The binder covered a patch of the bacterial tyrosine-protein kinase PtkA made up of a short hydrophobic strand, the loops at either end and the neighbouring helices. It was a 69-residue minibinder that met this surface with its second and third helices and its C-terminal loop. Nothing was measured: all structures and outcomes here were computed predictions.

Target sequence: MRRAVIFDLDGVLVDSFAVMYEAFAVAYKEVVGDGPAPFDEYRRHLGRYFPDIMRIMGLPLEMEEPFVRESYRLASQVPVFDGVPELLTTLRARGFRLAVATGKSGPRARSLLGRLGLLPFFDHVIGSDEVARPKPAPDIVEHALDLLGFSPEQAVMVGDAPTDIASAHGAGVTSAGALWALSETDELLAAEPAVLLNRPADLLALCPSVPGD

Starting binder sequence: PDYSKLSPEELKKLLEEILNSGKSEAEKQRILNEIYRQARKKGKLELIKVMIEFTRQNPQFVFVFYPDN

Structure prediction before any mutation:
């Protein structure tokens, strides 16, 4: 019987891509210089921890400070996806425990969720800097289960990226692929999520109310 | 039947036939789940995309695969 939901943040709860692109552009200009920021390459790594993205792309790690600064400045402009607050409200009313497992750092994730009014829904928010190995390794999902006090069979992981699906599977947790932020689905589908969700409310089919004892 | 061998066009037609059938909603959902399970197993991404569009137009359905059943 399911008792817990573990959510990715970006592309699942919040539509942060425009803000992340703006913060990346500012950081690139400050650290690298004028010219077109490599958005297409950056986009392919979204969902990963920002310093790791810089290493993958061969960009200076010094971009992190201005990227983080701009992300905080723009945080209140990040939309919450339609249906997300209602989903979270309903899940809590049904007795579910909720966690976030994100590619962002823990402090950034908690700050964003707080500014958007979503933080009180979550029993735990875990960033990539707070585990030994980031997604696609299972560590962040396993840590969420430990903090929530549930077994893998009692949880579902909701993500929009292959790294979320792999992380869930490595932890023995059912994976749900969130489609509502994606213009292209091929990479997510190739990761073989157990469930596909067209909208946040579709998750409720997996999360029936838990009867009282 | 082996749904993974359908063309995208054949699947669209099948989905409309299922939608308009006299089957219960539970029977329709079970068939959709089996089509997804087979398409996923065979990596038929174009069939999965047809199913995504169908369920966007018909929100009473959700894809569910439980490999532990």

In the starting model, helix 3 lay across target Leu179, Leu189 and Leu196, with polar contacts to Asp186 and Asn198. Helix 2 hydrogen-bonded to the target backbone at Glu192 and Pro193, and the C-terminal loop followed the strand. Each variant was compared with the reference, meaning the best design up to that point.

## Variant 1: position 55

Thr55 to Lys replaced a helix 3 residue that hydrogen-bonded to target Asn198. The predicted verdict was strongly detrimental. The binder could no longer be placed reliably, so no new contacts could be read. A long, charged side chain probably fitted poorly where the small threonine had sat.

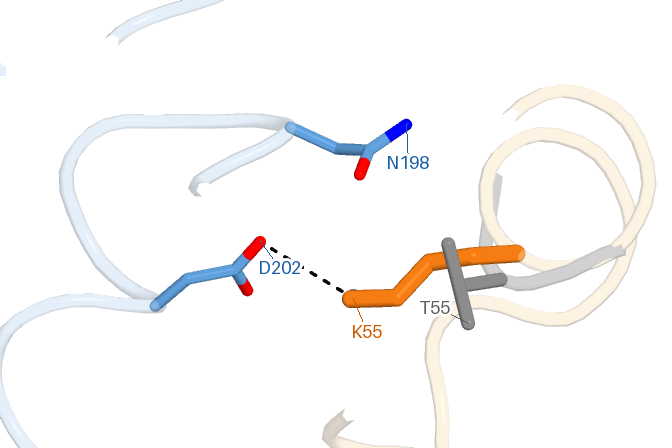
Thr55 to Lys near target Asn198 and Asp202, with the old side chain gray, the new one orange and target residues blue. These views use one predicted model apiece and draw its polar contacts as dashes; some don't hold up in repeat predictions, and the text doesn't count them.

## Variant 2: position 68

Asp68 to Leu altered a C-terminal loop residue with no consistent target contact. It left the design a stronger predicted binder and became the reference. The leucine had no stable partner in this model either, so the contacts did not explain the gain.

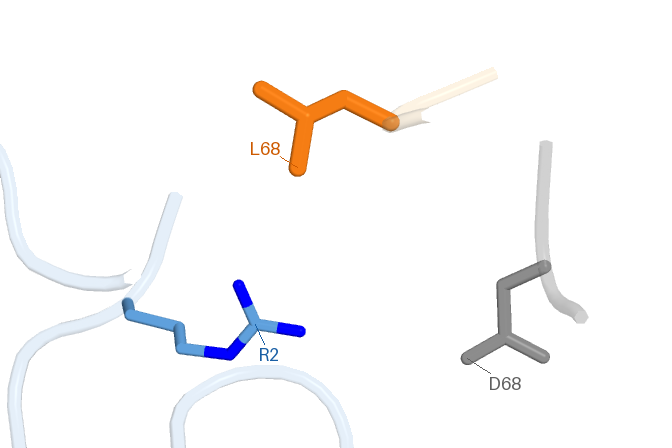
Asp68 to Leu near target Arg2, with the old binder overlaid on the new pose.

## Variant 3: positions 63 and 66

Phe63 to Ile and Tyr66 to Glu came together in the loop. Phe63 had rested on target Leu196, while Tyr66 had no regular partner. With both introduced, we saw tighter predicted binding, and both were carried forward.

Ile63 kept the Leu196 contact and added a backbone-to-backbone hydrogen bond with it, and binder Lys49 now touched target Leu189. Glu66 remained unengaged. Beta-branched isoleucine favors an extended backbone and may have helped the loop pair with the strand, though neither substitution was tested alone.

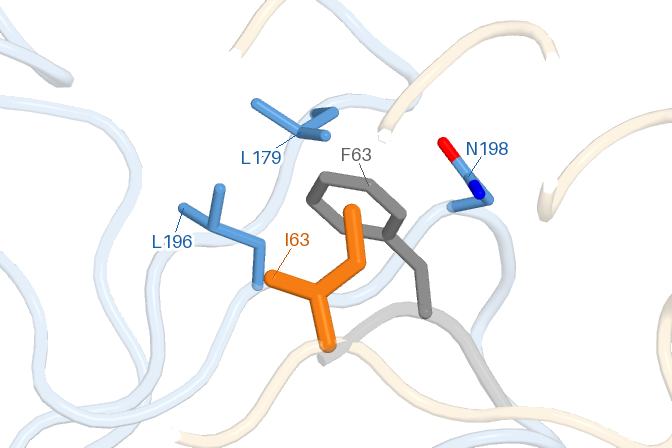
Phe63 to Ile beside target Leu179, Leu196 and Asn198.

## Variant 4: position 55

Thr55 to Phe put an aromatic ring in place of the hydroxyl group facing target Asn198, its hydrogen-bond partner. The change severely hurt predicted binding. Phe55 only grazed target Asn198 and Arg199, the binder shifted, and its Tyr36 lost the hydrogen bond to target Pro193. Together with the lysine result, this suggested a need for a small polar residue.

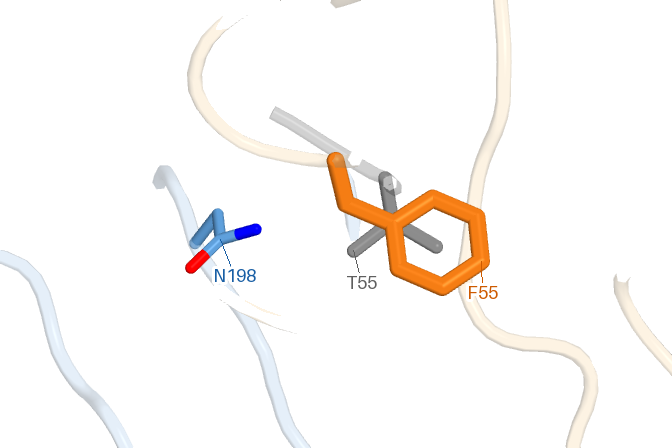
Thr55 to Phe beside target Asn198.

## Variant 5: position 48

Ile48 to Val shortened a helix 3 side chain that leaned on target Leu189. The computed verdict was detrimental. Valine still reached Leu189, but with one carbon fewer it probably filled the space less well.

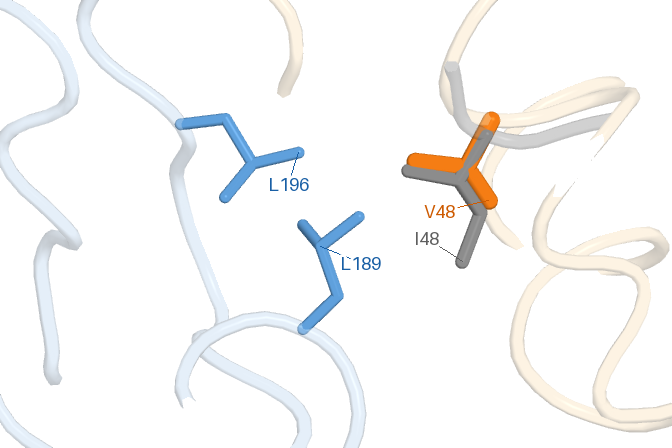
Ile48 to Val near target Leu189 and Leu196.

## Variant 6: position 49

Lys49 to Arg exchanged a helix 3 residue that formed a salt bridge with target Asp186 and touched Leu189. It left an equally good binder in the prediction and was not adopted. Arginine kept the salt bridge but lost the leucine contact, suggesting that the charge mattered more.

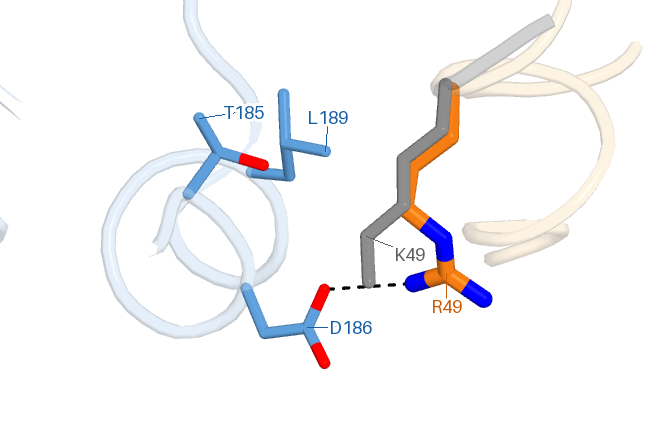
Lys49 to Arg near target Thr185, Asp186 and Leu189.

## Variant 7: positions 45 and 52

Leu45 to Phe and Ile52 to His both fell in helix 3. Leu45 had touched target Asp186 and Leu189, while Ile52 sat among target Leu179, Leu189 and Leu196. The pair greatly hurt modelled binding.

Phe45 added a contact with target Ala190. His52 reached target Thr185 and hydrogen-bonded to Asn198 but left Leu196, and binder Arg56 lost its hold on Asn198. A polar ring among the leucines was a plausible cause, although the bulkier Phe45 may have contributed.

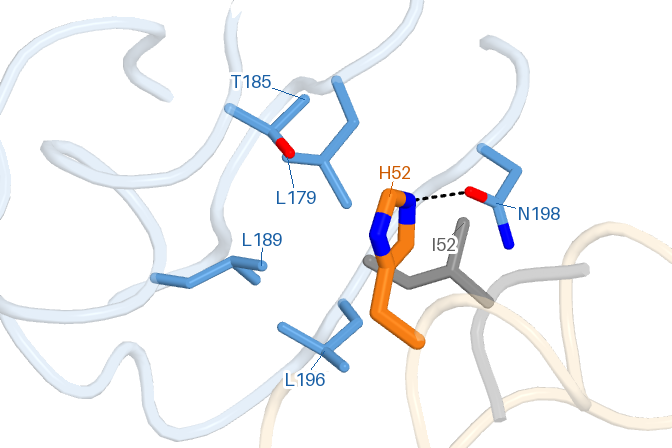
Ile52 to His among target Leu179, Thr185, Leu189, Leu196 and Asn198.

## Variant 8: position 65

Phe65 to Ser changed a loop residue that lay against target Ala194 and shared a backbone hydrogen bond with it. The substitution greatly helped predicted binding, and this variant became the reference.

Serine preserved that bond and added one from its side chain to the Ala194 backbone. Binder Arg40 also settled against target Pro193. A short polar residue seemed to suit this stretch of backbone better than a large ring.

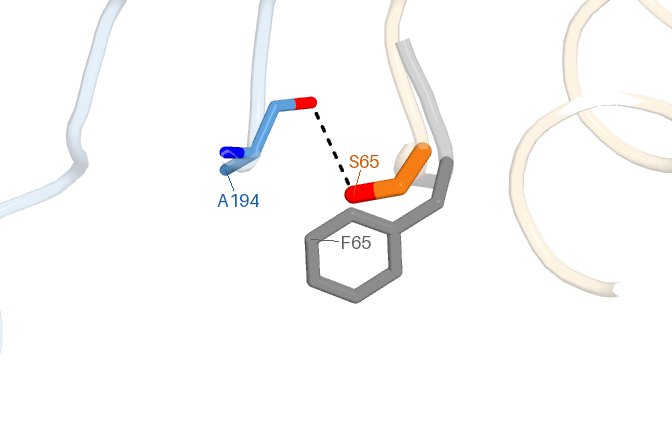
Phe65 to Ser beside target Ala194.

## Variant 9: positions 63 and 64

Ile63 to Leu and Val64 to Ala altered the loop residues lying on target Leu196 and Val195, respectively. The modelled verdict was inconsequential, and the reference stood.

Both contacts survived, as did the backbone bond to Leu196. Leucine thus appeared to serve about as well as isoleucine, which argued against a strict need for beta-branching at position 63.

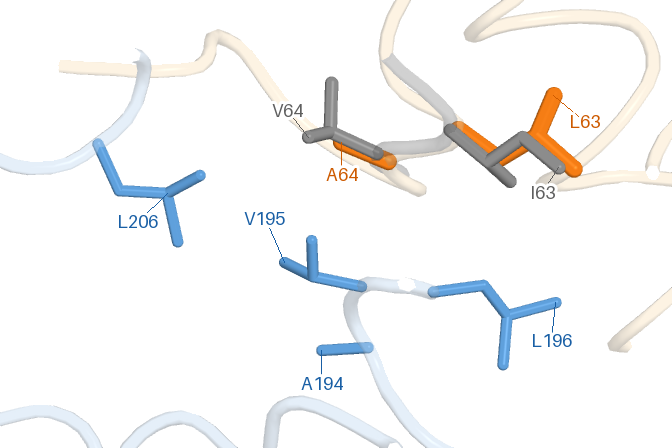
Ile63 to Leu and Val64 to Ala near target Ala194, Val195, Leu196 and Leu206.

## Variant 10: positions 40 and 56

Arg40 to Lys was combined with Arg56 to Phe. From helix 2, Arg40 had hydrogen-bonded to the backbone of target Glu192 and Pro193. From helix 3, Arg56 had bonded to target Asn198 and Arg199. The pair left predicted affinity about the same and was not kept.

Lys40 retained the bond to Pro193 and still touched Glu192. Phe56 lay against Asn198 without hydrogen-bonding to it and kept the backbone bond to Arg199. The lost bonds seemed dispensable, unless the substitutions offset each other.

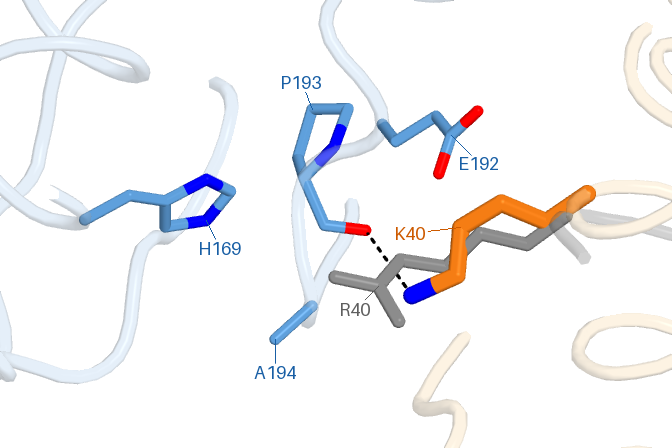
Arg40 to Lys near target His169, Glu192, Pro193 and Ala194.

## Variant 11: position 64

Val64 to Ala, this time alone, trimmed the side chain touching target Val195. On introducing it, we saw steady predicted binding and kept the reference. Alanine only brushed target Ala194 and Val195, implying that the valine contact contributed little.

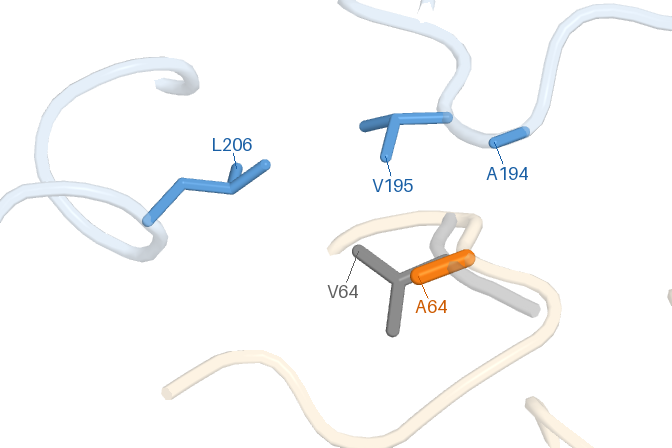
Val64 to Ala near target Ala194, Val195 and Leu206.

## Variant 12: positions 64 and 69

Val64 to Ser came with Asn69 to Asp. Val64 had contacted target Val195, and the terminal Asn69 had no lasting partner. The change was neutral for computed binding, and neither substitution was retained.

Ser64 made only glancing contact, while Asp69 reached target Pro208 and binder Glu66 hydrogen-bonded to target Thr174. Position 64 again looked tolerant, and the added contacts brought no net gain.

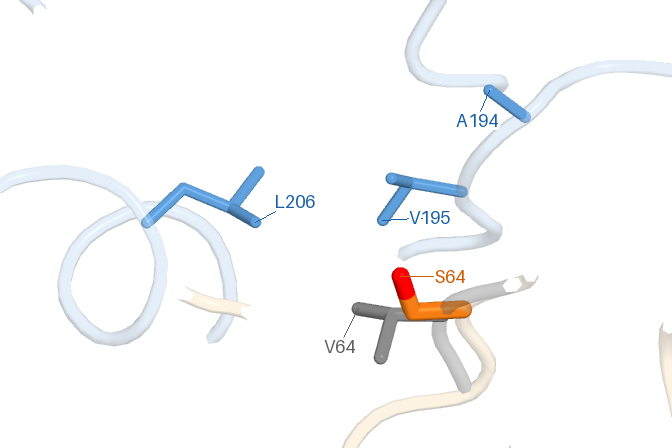
Val64 to Ser near target Ala194, Val195 and Leu206.

## Variant 13: positions 36 and 45

Tyr36 to Val was paired with Leu45 to Arg. In helix 2, Tyr36 had hydrogen-bonded to the backbone of target Pro193 and rested on Leu196. Leu45 had covered target Asp186 and Leu189. The prediction judged the pair strongly detrimental.

Val36 made no persistent contact, Arg45 touched only target Ala190, and binder Ile52 came away from target Leu196. Reduced cover over the target leucines probably mattered, but the cost could not be divided between the substitutions.

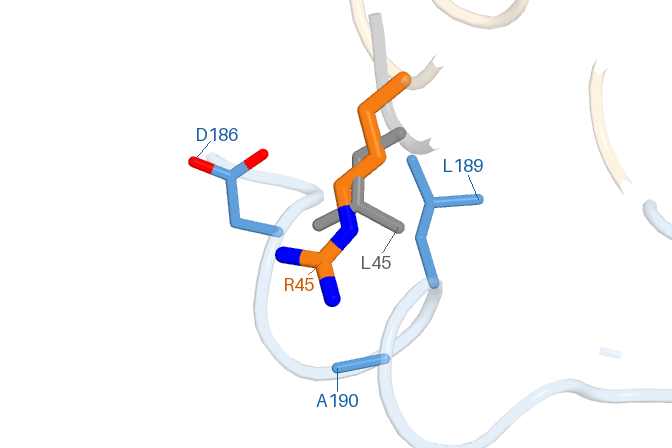
Leu45 to Arg near target Asp186, Leu189 and Ala190.

## Variant 14: position 40

Arg40 to His replaced the side chain that lay against target Glu192 and Pro193 and bonded to their backbone. It left the design a weaker predicted binder.

Histidine kept both hydrogen bonds but no longer pressed against Pro193, and binder Leu45 lost contact with target Asp186. Since the tolerated lysine had also lacked that Pro193 packing, the likelier cause was the loss of a long, positively charged side chain beside acidic Glu192.

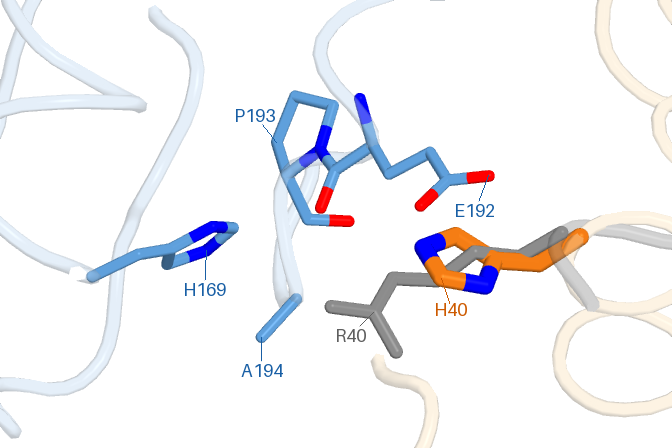
Arg40 to His near target His169, Glu192, Pro193 and Ala194.

## Variant 15: positions 45 and 57

Leu45 to Ile and Gln57 to Lys were made in helix 3, where Leu45 touched target Asp186 and Leu189 and Gln57 had no consistent contact. With both in place, predicted binding held steady, and the reference was unchanged.

Ile45 kept only the Leu189 contact, and Lys57 found no partner. An aliphatic side chain on that leucine appeared sufficient at position 45.

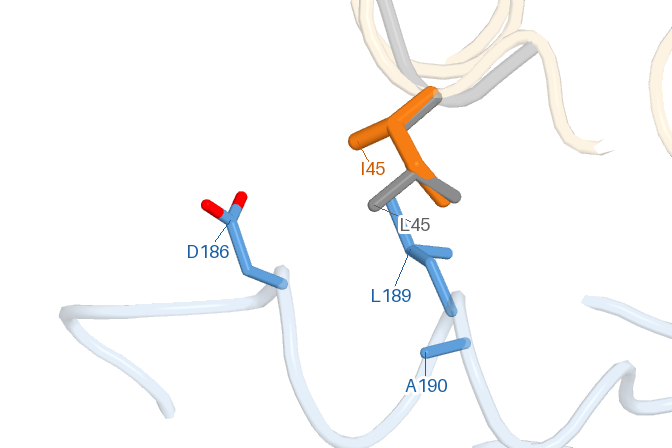
Leu45 to Ile near target Asp186, Leu189 and Ala190.

## Variant 16: positions 62 and 65

Val62 to Trp and Ser65 to Glu enlarged two loop residues. Val62 had touched target Ala205, and Ser65 had hydrogen-bonded to target Ala194. The change badly hurt predicted binding.

Trp62 still met Ala205, while Glu65 kept only the backbone-to-backbone bond. Binder Ile52 and Arg56 lost their backbone hydrogen bonds to target Asn198 and Arg199. Extra bulk in the loop may have disturbed the seating of helix 3, with either substitution or both responsible.

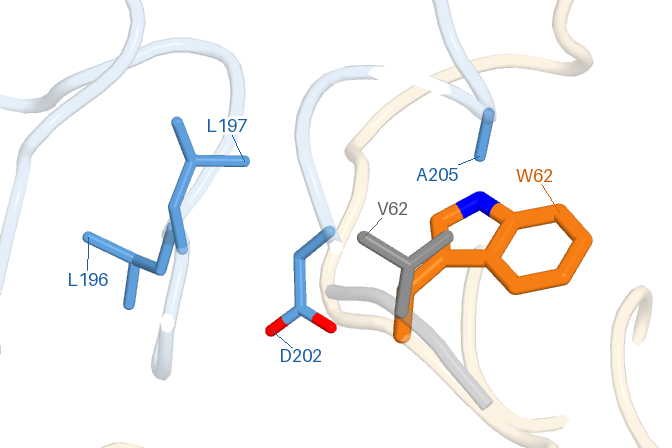
Val62 to Trp near target Leu196, Leu197, Asp202 and Ala205.

## Variant 17: position 65

Ser65 to Asp removed the hydroxyl that bonded to the backbone of target Ala194. The predicted effect was inconsequential, so serine stayed.

Aspartate kept the backbone pairing and rested against Ala194 without a side-chain hydrogen bond. The earlier gain from serine therefore probably owed more to replacing phenylalanine with something short and polar than to that extra bond.

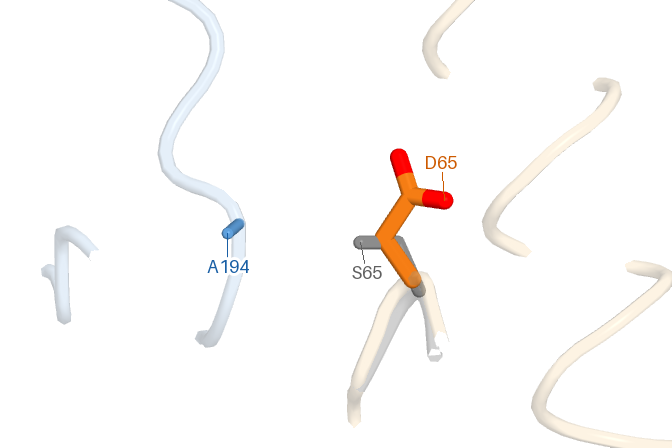
Ser65 to Asp beside target Ala194.

## The best design

Variant 8 was the best overall, with predicted binding far better than that of the start. It carried Asp68 to Leu, Phe63 to Ile, Tyr66 to Glu and Phe65 to Ser. Its interface was modelled with confidence, and here Leu68 lay against target Ala205 and Leu206, a possible reason for that substitution's benefit.

Final binder sequence: PDYSKLSPEELKKLLEEILNSGKSEAEKQRILNEIYRQARKKGKLELIKVMIEFTRQNPQFVIVSEPLN

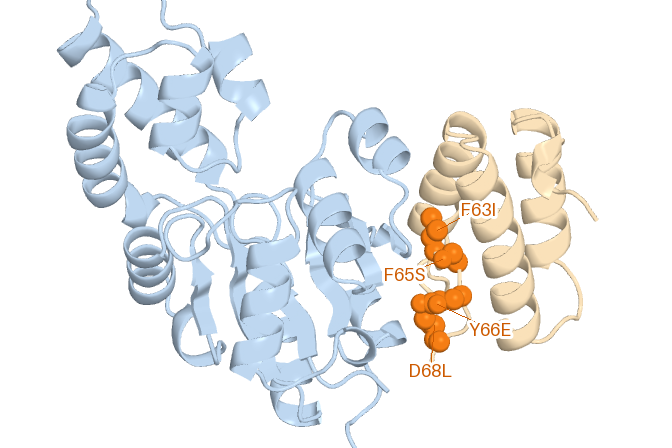
The whole final complex, with the target pale blue, the binder pale orange and side chains that differ from the start as orange spheres.

## What the target wanted

The predictions favored aliphatic side chains at binder positions 45, 48 and 52, which together covered target Leu179, Leu189 and Leu196. Around these, they favored a small polar threonine at 55 for target Asn198, and long positive side chains at 40 and 49 for target Glu192 and Asp186. Binder Tyr36 bridged target Pro193 and Leu196 and looked worth keeping, though it was never changed alone.

In the binder's loop, the predictions favored backbone pairing with target Ala194 and Leu196, with isoleucine or leucine at 63, a short polar residue at 65 and leucine over aspartate at 68. Position 64 accepted smaller residues.

They disfavored large side chains at 55, valine at 48, histidine at 40 and phenylalanine at 65. The binder combinations Phe45 with His52, Val36 with Arg45, and Trp62 with Glu65 were also ones to avoid, each carrying a large predicted cost.